Side-chain replacements in a minibinder against a DUF2147 protein

The target is a DUF2147 domain-containing protein from Rhodobacterales.

Target sequence: MKKLILSTAFGLGLTGMAAADPVAGIWKTAEGEEGGYLHVGIAPCGSAICGTINTAFDANGNMSPEYENLGKQIIWDMTADGGGSYSGGKIWAPDADKTYNSKMSLSGNTLTVKGCVAGGLICRGQDWKRVK

Starting binder sequence: MSKEEEAKLLKKALLKFIDEALDNGKPLNVEAAKAMVRGLAKLKNEKYLKEAREAVMFFAETEENPETRDKLKEIYDFLKEVQ

Co-folded model of the target and the binder:
């Protein structure tokens, strides 16, 4: 009875429960001027893609478990456009405490993450490397 | 053209002027940028002055060359003064 309900509930393959987007995973950010970096977990969030700060590291590669922004969302509202292109999102820059419009481009194990201002007229990007 | 449209175009021209200098590795002409800022400020459009200021700080925050970063901060400070 419970098994039958679970089996028929839901035809998970029929309801559009998609496999995770190719961008899903753990990504190492570019190093800051002092050499520290983050691991950001990227995953679907509703109909969008979001990124969360999972772990922080100092310049020696040691974990910084007291990093104040652990668990905070750094990327949100990102739309997968297909073909490794992502647009329409936001990215929060913790050091500046500023949020920018964001787009990303996936190529193999490299994710180019851009912040943009002036309505997309001006963008600057960093390469993040896949960890997982 | 309306004053709002004119202010939007001047903001765009200022930001493209800076962006092209940075992209091409050309010396950033601070005095030319300041002249464009003065032109924008005369139109008294706080929205586009704020957008210009924020974009110039974005350029400064992402610029790796210290001398160029200082020039960008000089333009940013000037944008603050005209508001």
């Amino acid at each position: 009875m419970k098994k039958l309900i679970l089996s028929t509930a839901f035809g998970l393959g029929l309801t559009g429960m998609a496999a995770a987007d190719p961008v899903a995973g753990i990504w190492k950010t570019a190093e800051g001027e002092e050499g520290g970096y983050l691991h950001v977990g990227i995953a679907p969030c509703g109909s969008a893609i979001c990124g969360t700060i999972n772990t922080a590291f100092d310049a020696n590669g040691n974990m910084s478990p007291e990093y104040e922004n652990l668990g905070k969302q750094i990327i949100w509202d990102m739309t997968a456009d297909g073909g490794g292109s992502y647009s329409g999102g936001k990215i929060w820059a913790p050091d500046a405490d500023k949020t920018y419009n964001s787009k990303m481009s996936l190529s193999g194990n490299t994710l180019t993450v851009k912040g943009c201002v002036a309505g997309g007229l001006i963008c600057r990007g960093q390469d993040w490397k896949r960890v997982k | 053209m309306s004053k709002e449209e004119e202010a939007k175009l001047l903001k765009k021209a200022l930001l493209k002027f800076i962006d092209e200098a940075l992209d091409n590795g050309k010396p950033l002409n601070v005095e030319a940028a300041k002249a464009m800022v003065r032109g924008l400020a005369k139109l008294k459009n706080e929205k586009y002055l704020k957008e210009a200021r924020e974009a110039v700080m974005f350029f400064a925050e992402t610029e790796e060359n210290p001398e160029t970063r200082d020039k960008l901060k000089e333009i940013y400070d000037f944008l603050k003064e005209v508001q």

All structures here are computer models, and every effect on binding is predicted from them rather than measured.

1. Which way does changing the binder's Ala35 to Ser shift affinity? Neither way; predicted affinity is about the same. This helix 2 position makes no lasting contact with the target as either residue, so the added hydroxyl has no evident partner there. The starting design remains the reference, meaning the best design so far, on which each new trial is built.

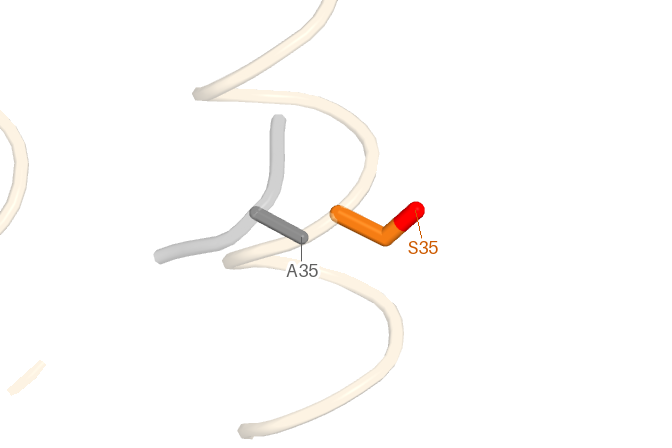
Ala35 to Ser, with the old side chain gray and the new one orange; target residues, blue in close-ups, are too distant to appear here. In every panel, a dashed line is a polar contact in that particular model; the discussion ignores those that don't recur across predictions.

2. Does changing the binder's Phe59 to Leu make it bind better? Yes, predicted binding goes up. On helix 3, Phe59 rests against the target's Ile122 and Arg124, whereas leucine keeps only Ile122 in this model, and the binder's Phe58 loses touch with target Cys123. The smaller hydrophobic side chain may fit more comfortably, but the contacts do not explain the gain. Leu59 enters the reference.

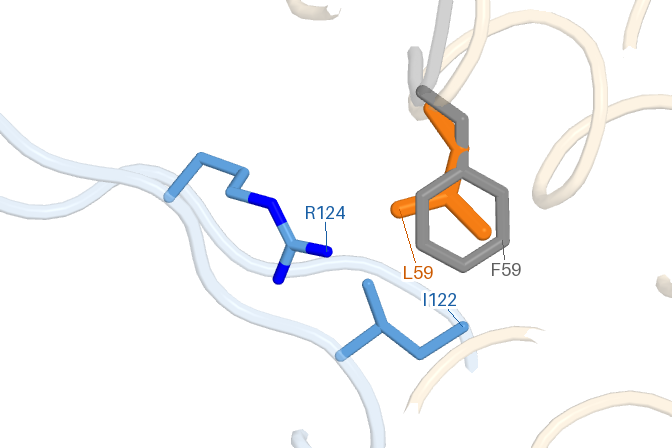
Phe59 to Leu, beside target Ile122 and Arg124.

3. In which direction do the binder replacements Ala55 to Asn and Phe58 to His push binding? Steeply downward, by prediction. In the reference, Ala55 grazes the target's Val117 and Alla118, while Phe58 nestles among its Tyr100, Val117, Ile122 and Arg124. The variant cannot be placed reliably on the target. Both replacements bring polar groups to a largely hydrophobic patch, a plausible cause, though their effects cannot be separated. Neither is kept.

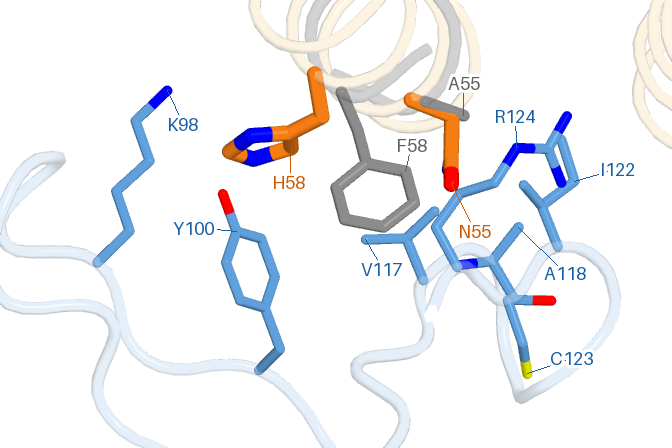
Phe58 to His and Ala55 to Asn, laid onto the reference pose near target Tyr100, Val117, Ala118, Ile122 and Arg124.

4. After changing the binder's Asp19 to Ile, Leu22 to Thr, Phe58 to Ala and Leu59 to Met, does binding go down? Yes, it is predicted to fall sharply. In the reference, Asp19 forms a salt bridge with target Arg124, Leu22 brushes that arginine, and Phe58 and Leu59 both meet target Ile122. No dependable bound arrangement emerges for the variant. Losing both the charge pair and the aromatic ring probably costs a great deal, but no single replacement can be blamed. The reference stands.

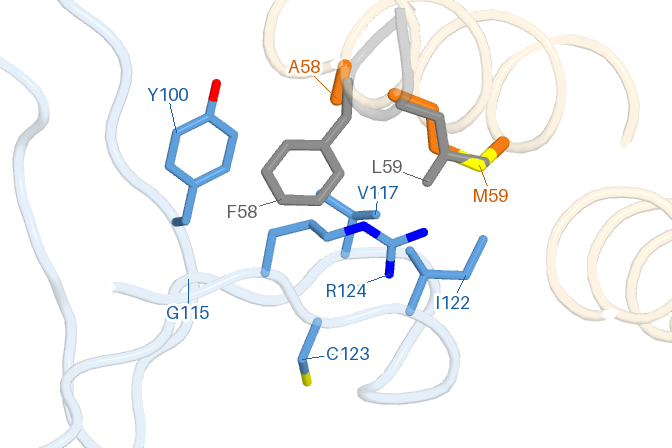
Phe58 to Ala and Leu59 to Met, laid onto the reference pose near target Tyr100, Val117, Ile122 and Arg124.

5. Is it true that a binder with Leu10 to Ile, Lys12 to Thr, Lys16 to Leu and Glu46 to Lys binds more poorly than the reference? No, it is predicted to bind more strongly. Positions 12 and 16 on helix 1 lie against the target's Leu121 before and after, while positions 10 and 46 have no regular target partner. Uncharged neighbours may suit that leucine better than lysines do, although the gain belongs to the whole set. All four are carried forward.

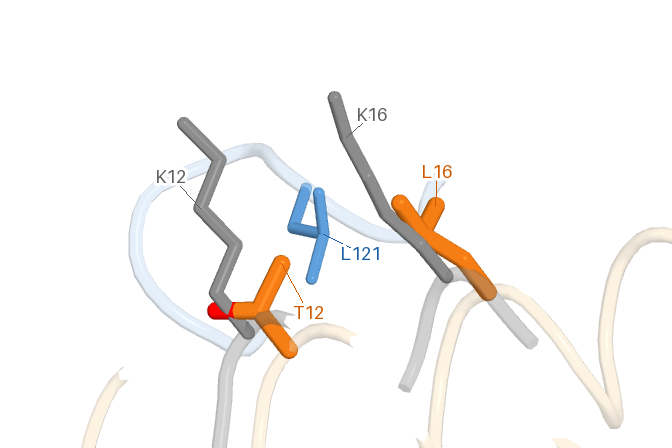
Lys16 to Leu and Lys12 to Thr, beside target Leu121.

6. Which way does affinity shift with the binder replacements Thr12 to Leu and Phe58 to Ile? Downward; a large drop is predicted. Thr12 touches the target's Leu121 in the reference, and Phe58 sits among target Tyr100, Gly115, Val117, Ile122, Cys123 and Arg124. The variant's placement is uncertain. Branched isoleucine may be unable to fill the space of a flat ring, though Leu12 could also contribute. Both are dropped.

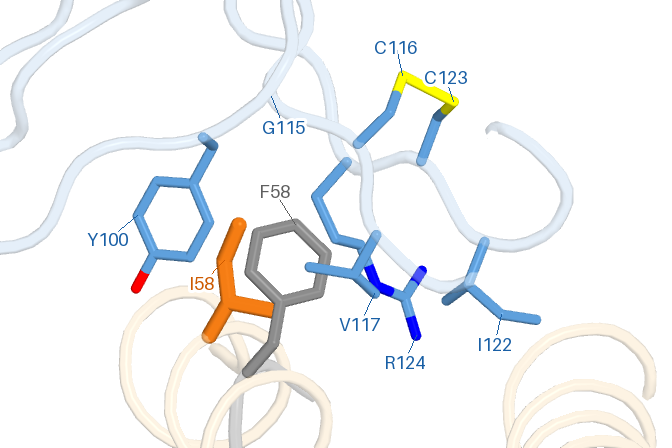
Phe58 to Ile, among target Tyr100, Gly115, Val117, Ile122 and Arg124.

7. Do Asp19 to Asn, Leu22 to Tyr, Glu61 to Gln and Arg69 to Met make the binder hold the target better? No, modelled binding is worse. Asn19 still meets target Ile122 but trades the salt bridge with target Arg124 for a hydrogen bond, while Tyr22 leans more fully on that arginine. Gln61 gives up a salt bridge to target Lys98 and a hydrogen bond to target Tyr100, merely skimming that tyrosine and target Ala96. Met69 loses a faint contact with target Glu33. The binder's Thr12 and Leu15 also slip away from target Leu121, and Leu15 from Ile122. These losses together probably outweigh the added tyrosine contact, and the reference is unchanged.

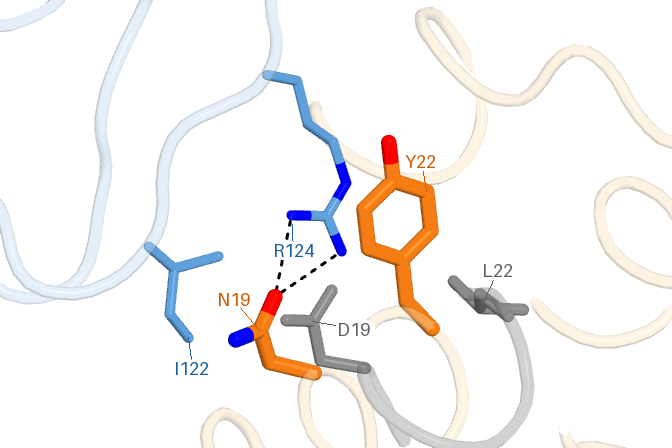
Asp19 to Asn and Leu22 to Tyr, beside target Ile122 and Arg124.

8. In which direction do the binder replacements Leu15 to Met, Asp19 to Glu, Leu59 to Pro and Glu61 to Asp push binding? Far downward, in the prediction. The reference's Leu15 and Leu59 both contact target Ile122, and its Asp19 and Glu61 pair with target Arg124 and Lys98 respectively. The variant yields no trustworthy complex. Proline may disrupt helix 3, and the acids change reach while keeping their charge, but none of these effects is isolated. All are discarded.

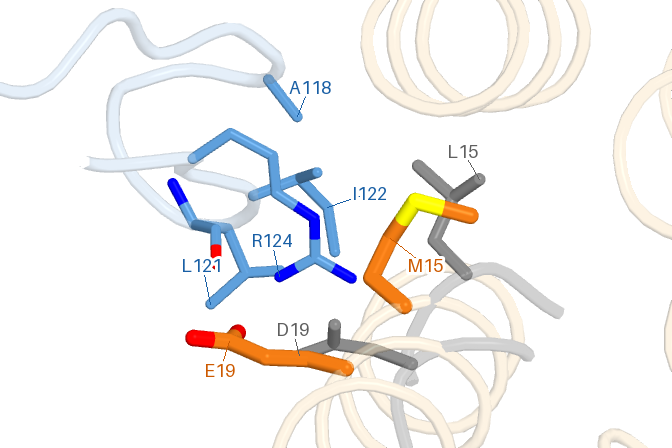
Leu15 to Met and Asp19 to Glu, near target Ala118, Leu121, Ile122 and Arg124.

9. After changing the binder's Lys80 to Leu, does binding go down? No, it is expected to stay level. Neither side chain at this helix 4 position consistently reaches the target, which probably explains why removing the charge matters so little. The reference keeps Lys80.

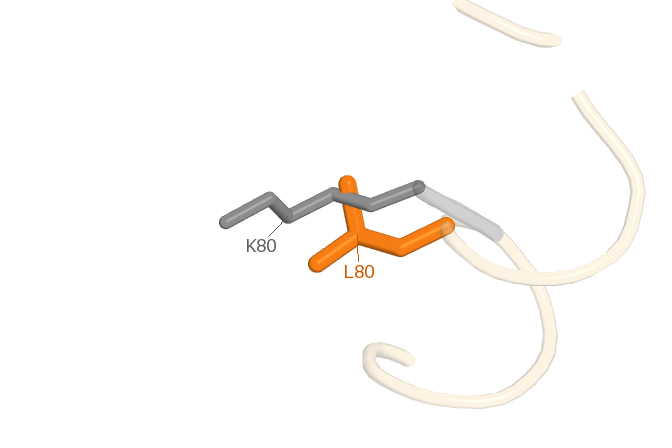
Lys80 to Leu, with no target residue near enough to draw.

10. Would a colleague be justified in thinking that Asp23 to Arg and Met57 to Glu weaken the binder's hold? No, predicted binding is stronger. Met57 only grazes the target's Lys98, whereas Glu57 forms a salt bridge with it. Arg23 makes glancing contact with target Arg124, where Asp23 has no steady partner. The new charge pair is an appealing explanation, but it is not tested alone. Both replacements join the reference.

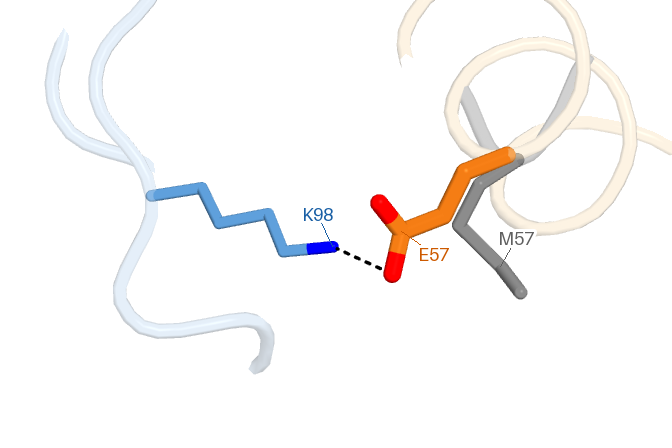
Met57 to Glu, beside target Lys98.

11. Which way do the binder replacements Glu61 to Leu and Thr68 to Arg shift affinity? Upward; predicted affinity rises. Position 61 exchanges its salt bridge to target Lys98 and hydrogen bond to target Tyr100 for a hydrophobic contact with target Ala96. Position 68, on helix 4, has no persistent target contact either way. With Glu57 available to pair with the lysine, a second acid may be dispensable, although Arg68 could share in the gain. Both are carried forward.

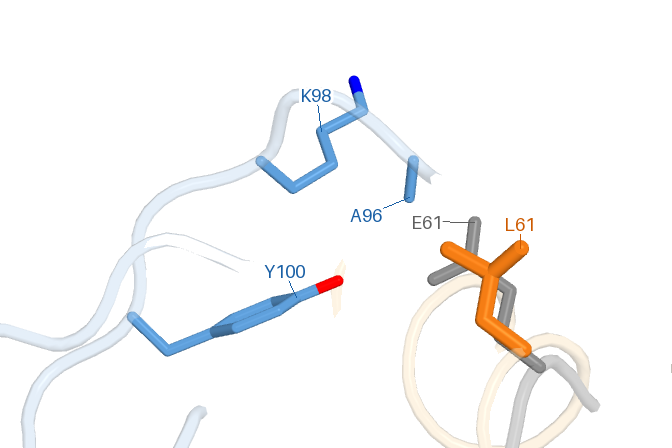
Glu61 to Leu, near target Ala96, Lys98 and Tyr100.

12. Does changing the binder's Leu16 to Ile improve binding? No, computed binding stays about the same. Either isomer rests against the target's Leu121, although the binder's Thr12 loses its contact with that residue in the variant. This spot seems to accept either hydrophobic shape. The reference retains Leu16.

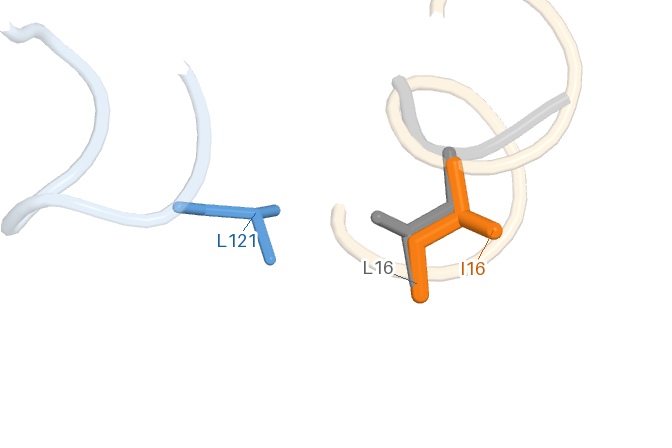
Leu16 to Ile, beside target Leu121.

13. In which direction do the binder replacements Asp19 to Tyr and Leu59 to Tyr push binding? Strongly downward, according to the prediction. Both original residues contact the target's Ile122 and Arg124, with Asp19 supplying the salt bridge to the arginine. The variant finds no convincing position on the target. Two bulky rings may crowd this shared site, and the negative charge is gone as well. Neither replacement is adopted.

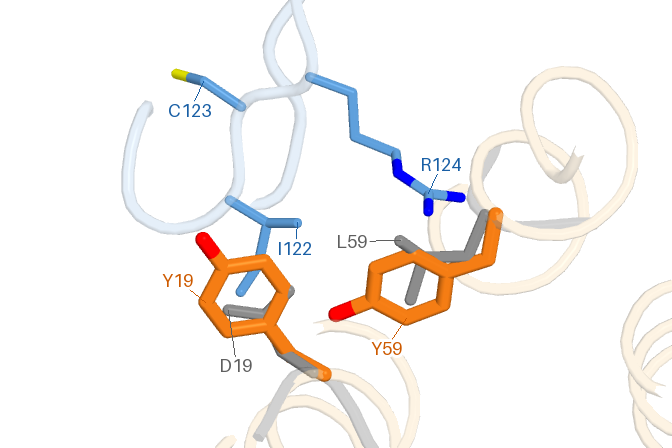
Leu59 to Tyr and Asp19 to Tyr, near target Ile122, Cys123 and Arg124.

14. After changing the binder's Glu64 to Asn, does binding fall? No, it stays level in the prediction. This loop residue makes no sustained target contact as an acid or an amide, so its charge appears unimportant to the interface. Glu64 stays.

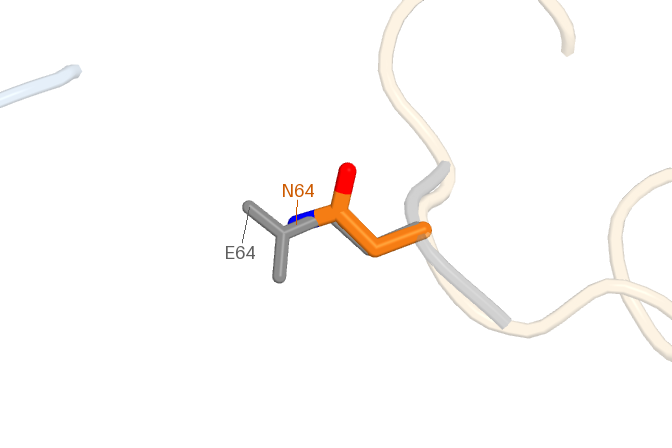
Glu64 to Asn, with no target residue close enough to show.

15. Is it true that changing the binder's Phe58 to Gln leaves it binding more poorly than the reference? Yes, predicted binding is far weaker. Phe58 fits against the target's strands at Tyr100, Gly115, Val117, Ile122, Cys123 and Arg124, and with glutamine no reliable complex is modelled. Here the loss traces to position 58 alone. A flexible polar side chain presumably cannot stand in for the broad nonpolar ring, and a need for that ring would also fit the variants containing His, Ala and Ile. Phe58 is retained.

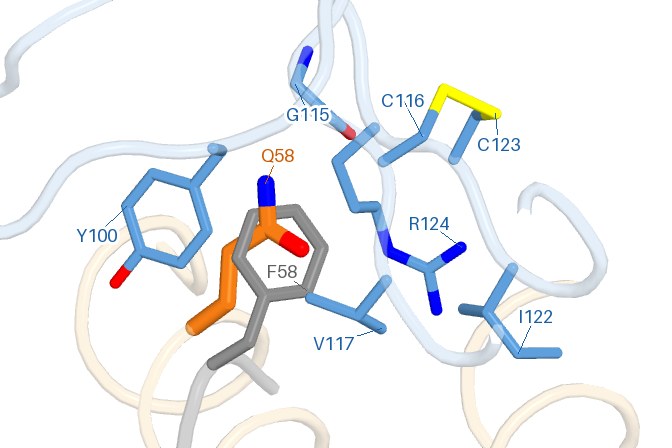
Phe58 to Gln, among target Tyr100, Gly115, Val117, Ile122 and Arg124.

16. Which way does changing the binder's Glu64 to Pro shift affinity? Neither way; predicted affinity is essentially unchanged. Neither residue engages the target steadily, and the loop seems to tolerate rigid proline as it does asparagine. The reference keeps Glu64.

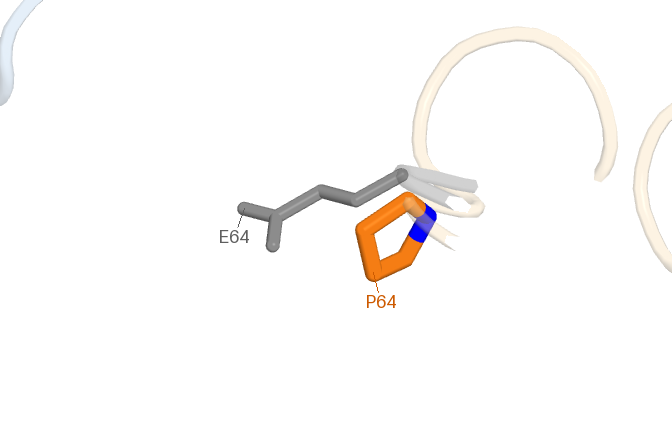
Glu64 to Pro, with no target residue within drawing distance.

The best design overall comes from trial 11. Its interface is modelled with confidence, and it is predicted to bind far better than the starting design. It carries Leu10 to Ile, Lys12 to Thr, Lys16 to Leu, Asp23 to Arg, Glu46 to Lys, Met57 to Glu, Phe59 to Leu, Glu61 to Leu and Thr68 to Arg.

Final binder sequence: MSKEEEAKLIKTALLLFIDEALRNGKPLNVEAAKAMVRGLAKLKNKKYLKEAREAVEFLALTEENPERRDKLKEIYDFLKEVQ

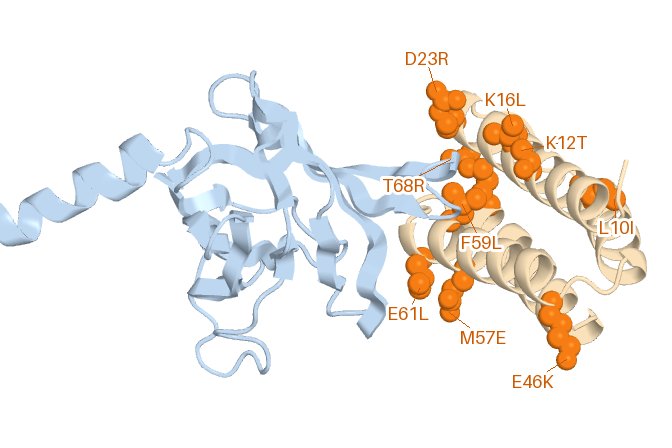
The whole final complex, with the target pale blue, the binder pale orange and the side chains that differ from the start as orange spheres.

Against this target, the predictions favor a binder with phenylalanine at position 58, set among the target's Tyr100, Val117, Ile122 and Arg124. Next to it, they prefer leucine to phenylalanine at position 59. On helix 1, the favored design surrounds target Leu121 with uncharged side chains: Thr12, Leu15 and either leucine or isoleucine at 16. On helix 3, Glu51, Ala55, Leu61 and Thr62 meet target Ala118, Val117, Ala96 and Arg124 respectively.

Around this largely hydrophobic centre, the favored design pairs charges: Asp19 with target Arg124, Glu57 with target Lys98, and Arg69 with target Glu33. Support for these pairs comes only from grouped replacements. The predictions argue against giving up the Phe58 ring and, less directly, against replacing Asp19, leaving target Lys98 without an acidic partner, or placing proline or tyrosine at 59. The replacements tried away from the interface, at binder positions 35, 64 and 80, offer no clear predicted benefit.